# Shaping a minibinder to the helical surface of a MarR family regulator

The surface covered here is a long N-terminal helix, lined with leucine, isoleucine and methionine and edged with charges, together with a neighboring patch of helices and loops. It belongs to a MarR family transcriptional regulator from Alphaproteobacteria.

Target sequence: MDQLKSIFELRDMLHMMERDIGLDRLSRAERDVLLAAHALTSVPGAPVQSEQIRSHRLVREIAQATFHRTLKSLLTLGLLERAGGSKAKHYVVCFDPAAK

Starting 90-residue binder: NPLEEIRKFIDEFEKIVKKADKMSKKELGEAISELLEAAIKSIRKQYNELKRKGEMFEVVALINKARDFQKDVERLKVEKGLMTEEEASQ

Binder helices 2 and 3 lie along the target's long helix from Gln3 to Ile21, and helix 3 also reaches the patch around target Leu35, His38 and Phe95. All structures and changes in binding below come from computation, with nothing measured. Each variant is built on, and compared with, the best design so far, called the template.

## Helix 2 and the patch around target His38

E37Q leaves predicted binding about the same. Glutamate and glutamine at this helix 2 position both only graze target Ser6, although binder Ser33 gains a hydrogen bond to that serine. The charge seems too peripheral to matter, and the starting design remains the template.

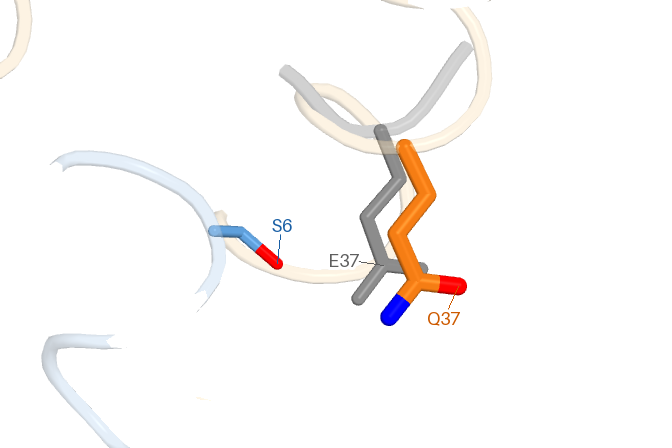
E37Q beside target Ser6, with the old side chain in gray, the new one in orange and target residues in blue. Only one of the repeated predictions is pictured each time, with dashes for its possible hydrogen bonds; a bond that most other predictions lack is treated as absent in the text.

K25Y, also on helix 2, makes no appreciable difference to the calculation. Lysine hardly reaches target Gln3, whereas the tyrosine ring rests against it, as does binder Leu82. Covering a polar side chain near the chain's end may be worth little.

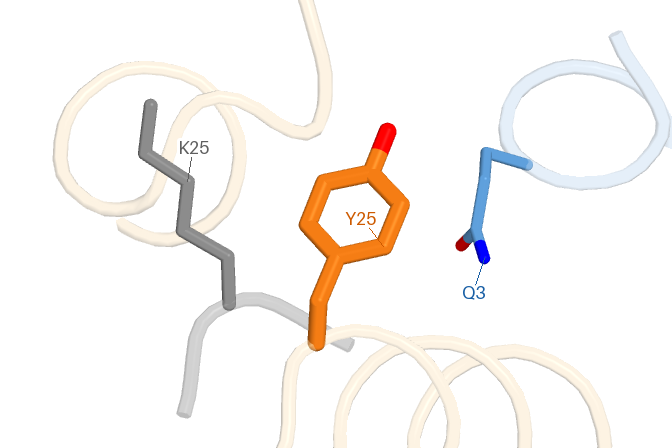
K25Y next to target Gln3.

With F57L on helix 3, computed binding holds steady. Phenylalanine lies against target His38, Thr41 and Pro44, while leucine meets Leu34 and His38. Its neighbors adjust: binder Val60 trades target His38 for Leu23 and Leu35, binder Met56 gains target Ile21, and binder Asn64 loses its hydrogen bond to the target backbone. The two hydrophobic arrangements appear comparable, and Phe57 stays.

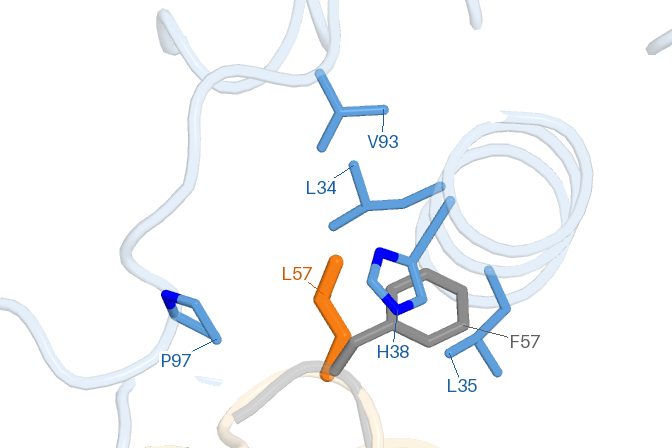
F57L among target Leu34, Leu35, His38, Val93 and Pro97, with the old binder superimposed on the new pose.

I40L is neither favored nor disfavored by the calculation. From the middle of helix 2, both isomers sit against target Glu9, Leu10 and Met13, so this site seems indifferent to where the side chain branches.

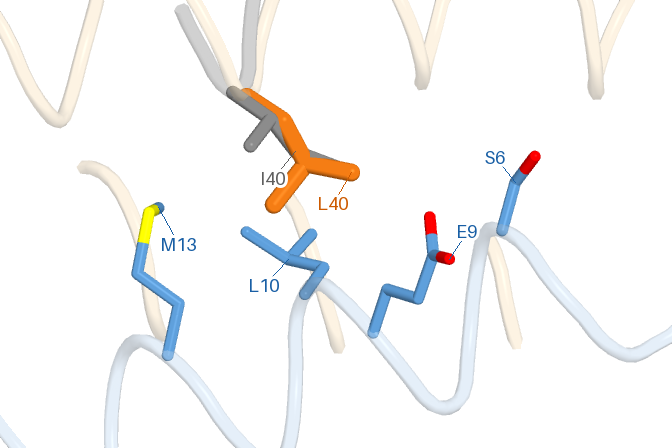
I40L facing target Ser6, Glu9, Leu10 and Met13.

R44F+S89Q is predicted to bind about as tightly as the template. On helix 2, phenylalanine keeps arginine's contact with target Met13 and adds Met16, both natural partners for an aromatic ring. On helix 4, Ser89 has a backbone hydrogen bond to target Arg28, but glutamine makes no lasting contact. A gain and a loss may cancel, or both may be minor, and neither substitution is kept.

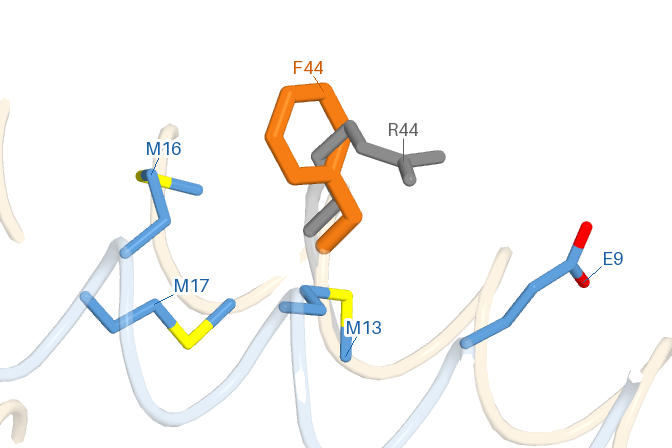
R44F with target Glu9, Met13, Met16 and Met17.

N64H produces no clear shift in computed binding. Asparagine on helix 3 touches target Leu35 and hydrogen bonds to its backbone. Histidine gives up that bond but spreads across target Leu35, Ala39, His56 and Leu58, while binder Phe69 loses target Leu10. The broader contact may offset those losses.

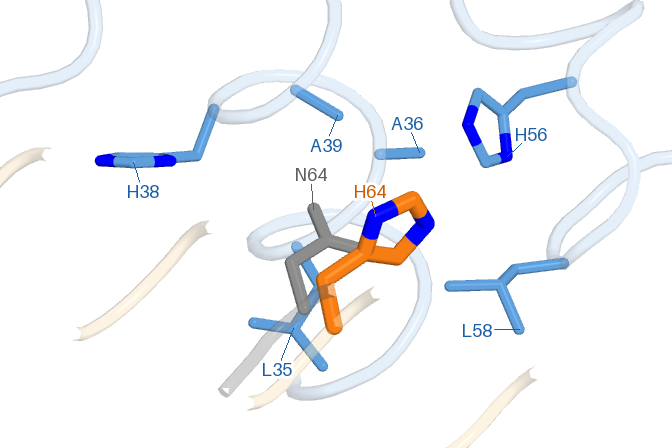
N64H surrounded by target Leu35, Ala36, His38, Ala39, His56 and Leu58.

## Helix 3 near target Ile7 and the arginines

V73T is predicted to stabilize the complex and becomes the template. Threonine has nearly valine's shape and leans on the same target residue, Ile7; elsewhere, binder Met56 loses target Ala98. A hydroxyl could suit a partly exposed position, but the contacts do not explain the gain.

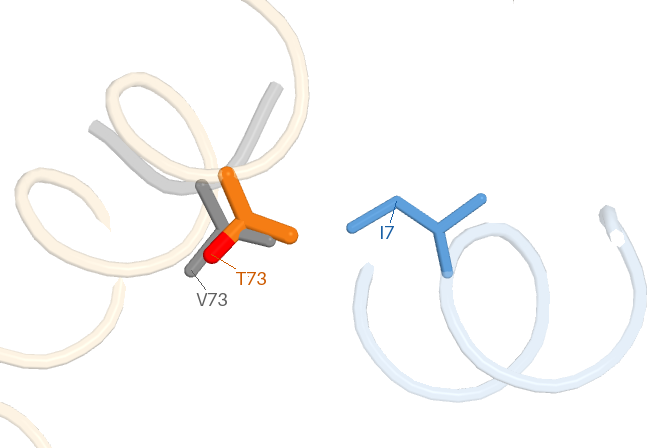
V73T against target Ile7.

Computed binding goes up with K71R, which joins V73T in the template. Lysine sits near the like charge of target Arg28, and arginine instead sits near target Arg31, while binder Glu87 loses contact with target Phe8. Arginine's more dispersed charge might be easier to accommodate, but one repulsive neighbor replaces another, so the cause is unclear.

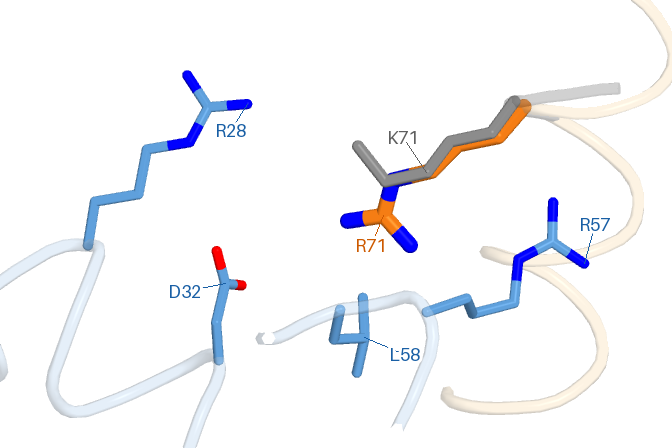
K71R with target Arg28, Asp32, Arg57 and Leu58.

## Along the target's long helix and across to Leu35

I40V has a negligible effect on predicted binding. Though one carbon smaller, valine still reaches target Glu9, Leu10 and Met13, which suggests the site tolerates some change in size as well as branching. Binder Asp68 loses its salt bridge to target Arg57 at no evident cost.

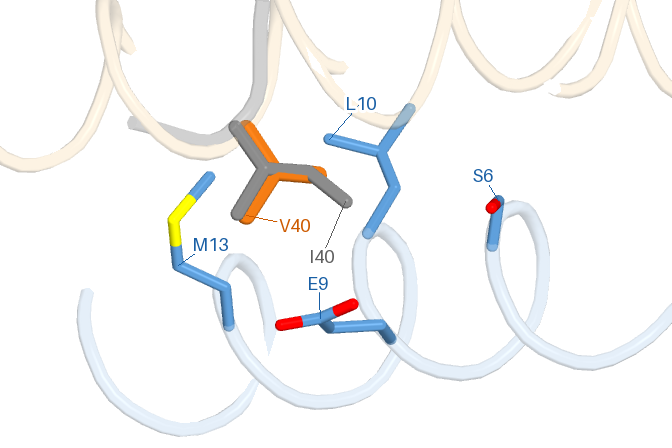
I40V opposite target Ser6, Glu9, Leu10 and Met13.

K26T is likewise neutral in the calculation, and the template stands. Either side chain at this helix 2 position only skims target Gln3, so there is probably little to gain or lose. The salt bridge between binder Asp68 and target Arg57 again disappears.

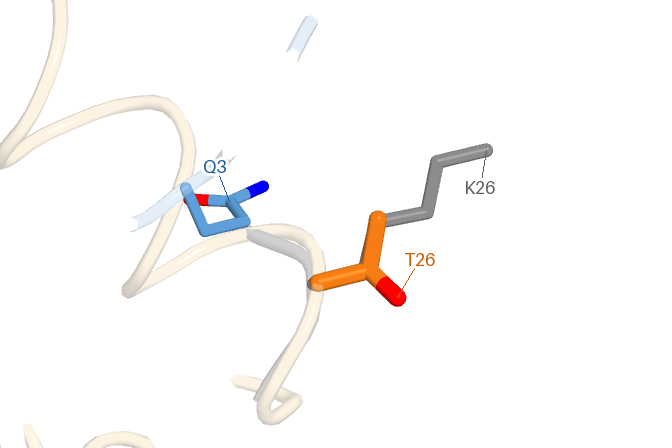
K26T near target Gln3.

Y47H is predicted to bind far more weakly and is dropped. Tyrosine on helix 2 does two jobs, laying its ring on target Met17 and hydrogen bonding to target Asp20. Histidine keeps the methionine contact but loses the bond, probably because it is too short. A new contact between binder Lys77 and target Ile7 does not compensate, suggesting that tyrosine's reach and hydroxyl matter here.

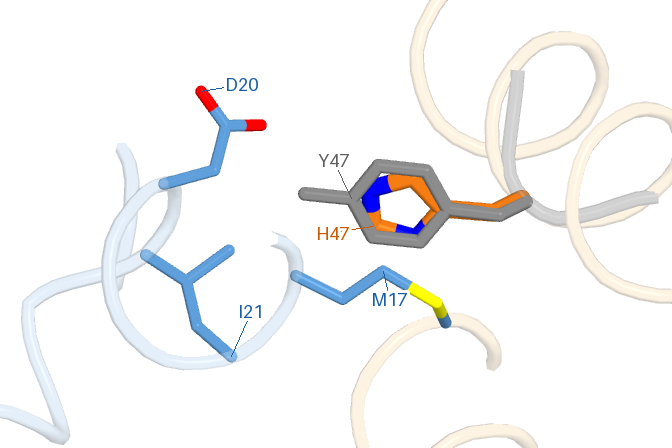
Y47H beside target Met17, Asp20 and Ile21.

For I40M+T73F, predicted binding is weaker, and neither substitution is carried forward. Methionine retains isoleucine's contacts with target Glu9, Leu10 and Met13, but phenylalanine only brushes target Ile7, where threonine sits snugly. Binder Phe69 also loses target Leu10, while binder Tyr47 settles against target Asp20. A ring too bulky for position 73 is a plausible cause, though the pair cannot be separated.

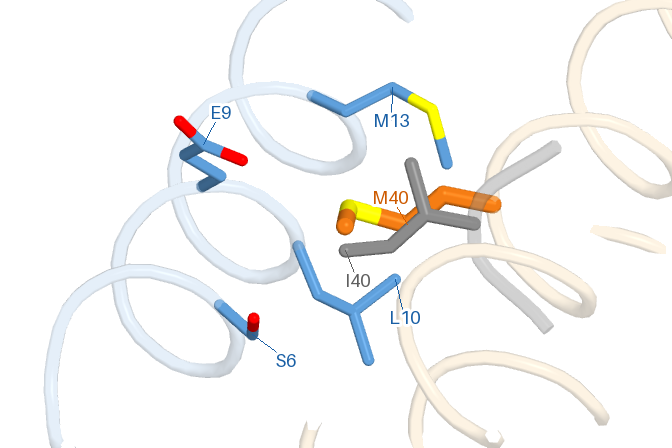
I40M with target Ser6, Glu9, Leu10 and Met13.

N64D+A88E is predicted to destabilize the complex greatly, so the template is unchanged. Aspartate still touches target Leu35 but lacks asparagine's donor group and loses the hydrogen bond to the backbone. On helix 4, Ala88 scarcely meets target Arg11, whereas Glu88 makes a backbone hydrogen bond to it. Binder Thr73 and Met83 also lose target Ile7 and Phe8, respectively.

Since N64H loses the same bond without a predicted penalty, that loss alone is an unlikely explanation. Pressing a negative charge against leucine may be costly, but Glu88 could share the blame.

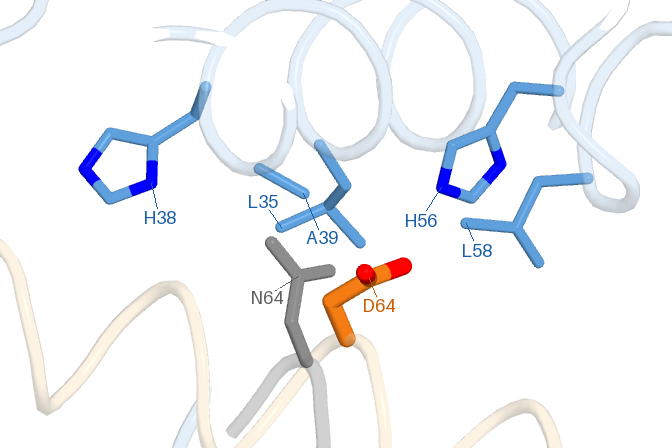
N64D among target Leu35, His38, Ala39, His56 and Leu58.

A66V leaves computed binding essentially level and is not adopted. Alanine on helix 3 contacts target Leu14, and valine extends to Met17 as well. Binder Phe57 gains target Val43, binder Lys77 gains target Ile7, and binder Arg71 is no longer close to target Arg31. There appears to be room for a larger side chain, but little reward for filling it.

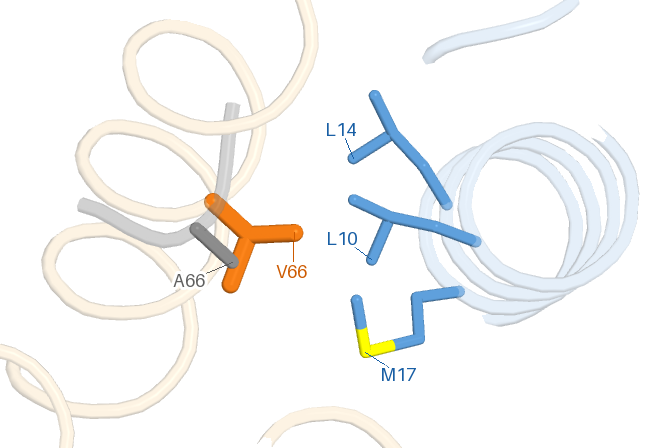
A66V facing target Leu10, Leu14 and Met17.

## The two ends of helix 3

R75A+K77M is predicted to bind more tightly, and both substitutions enter the template. Arg75 lies close to the like charge of target Arg57, while alanine makes no persistent target contact. Lys77 hydrogen bonds to the backbone of target Gln3, whereas methionine nestles against Gln3, Leu4 and Ile7. Binder Ile32, Ser33 and Leu82 also close around target Gln3, and binder Arg71 is no longer near target Arg31. Reduced repulsion and better hydrophobic coverage are both reasonable explanations, but neither substitution is tested alone.

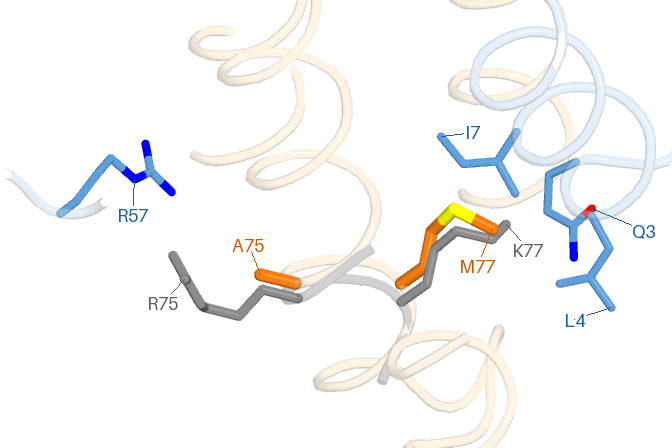
R75A+K77M with target Gln3, Leu4, Ile7 and Arg57.

V60S is strongly disfavored by the calculation and is discarded. Valine presses against target His38 and Phe95, while serine makes only glancing contact with target Ile21, Leu23 and Leu35. Binder Phe57 loses target Thr41 and Pro44, and binder Asn64 loses its hydrogen bond. Binder Met56 and Val59 gain target Ile21, and binder Asp68 pairs with target Arg28, without making up the difference. A small polar side chain probably leaves this largely hydrophobic hollow underfilled.

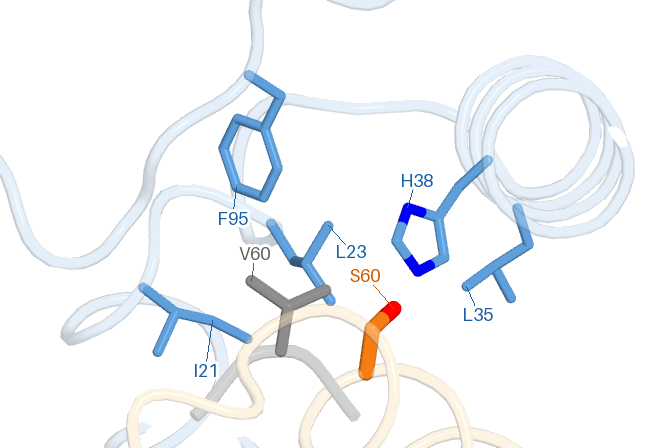
V60S amid target Ile21, Leu23, Leu35, His38 and Phe95.

## The interface as a whole

The best design is V73T+K71R+R75A+K77M. Its predicted binding is far stronger than that of the starting design, and its interface is modelled with confidence.

Final sequence: NPLEEIRKFIDEFEKIVKKADKMSKKELGEAISELLEAAIKSIRKQYNELKRKGEMFEVVALINKARDFQRDTEALMVEKGLMTEEEASQ

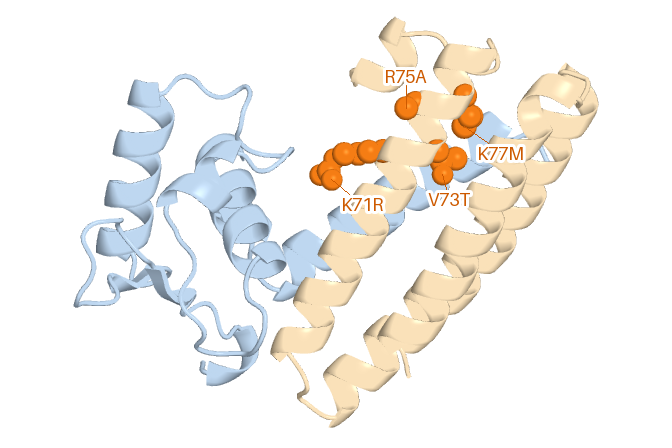
The final complex, with the target in pale blue, the binder in pale orange and side chains that differ from the start as orange spheres.

The predictions favor a binder that covers the target's long helix with nonpolar side chains, including Leu36, Ile40, Ile43, Ile63 and Phe69. Around them, binder Lys51, Arg67 and Glu74 pair with target Asp20, Glu18 and Arg11, and binder Asp68 and Asp72 with target Arg57. Most of these positions are never varied. The clearest preferences are for tyrosine at binder position 47, spanning target Met17 and Asp20, and a hydrophobic residue such as valine at 60, against target His38 and Phe95.

Further along helix 3, the calculation favors arginine at 71, compact threonine at 73, and alanine at 75 together with methionine at 77. Position 40 accepts isoleucine, leucine or valine, 57 phenylalanine or leucine, 64 asparagine or histidine, and 66 alanine or valine, while the substitutions at peripheral positions 25, 26 and 37 achieve little. The predictions argue against a shorter ring at 47 or a small polar residue at 60 and, less certainly because they come from paired substitutions, against a negative charge at 64 or a bulky aromatic at 73.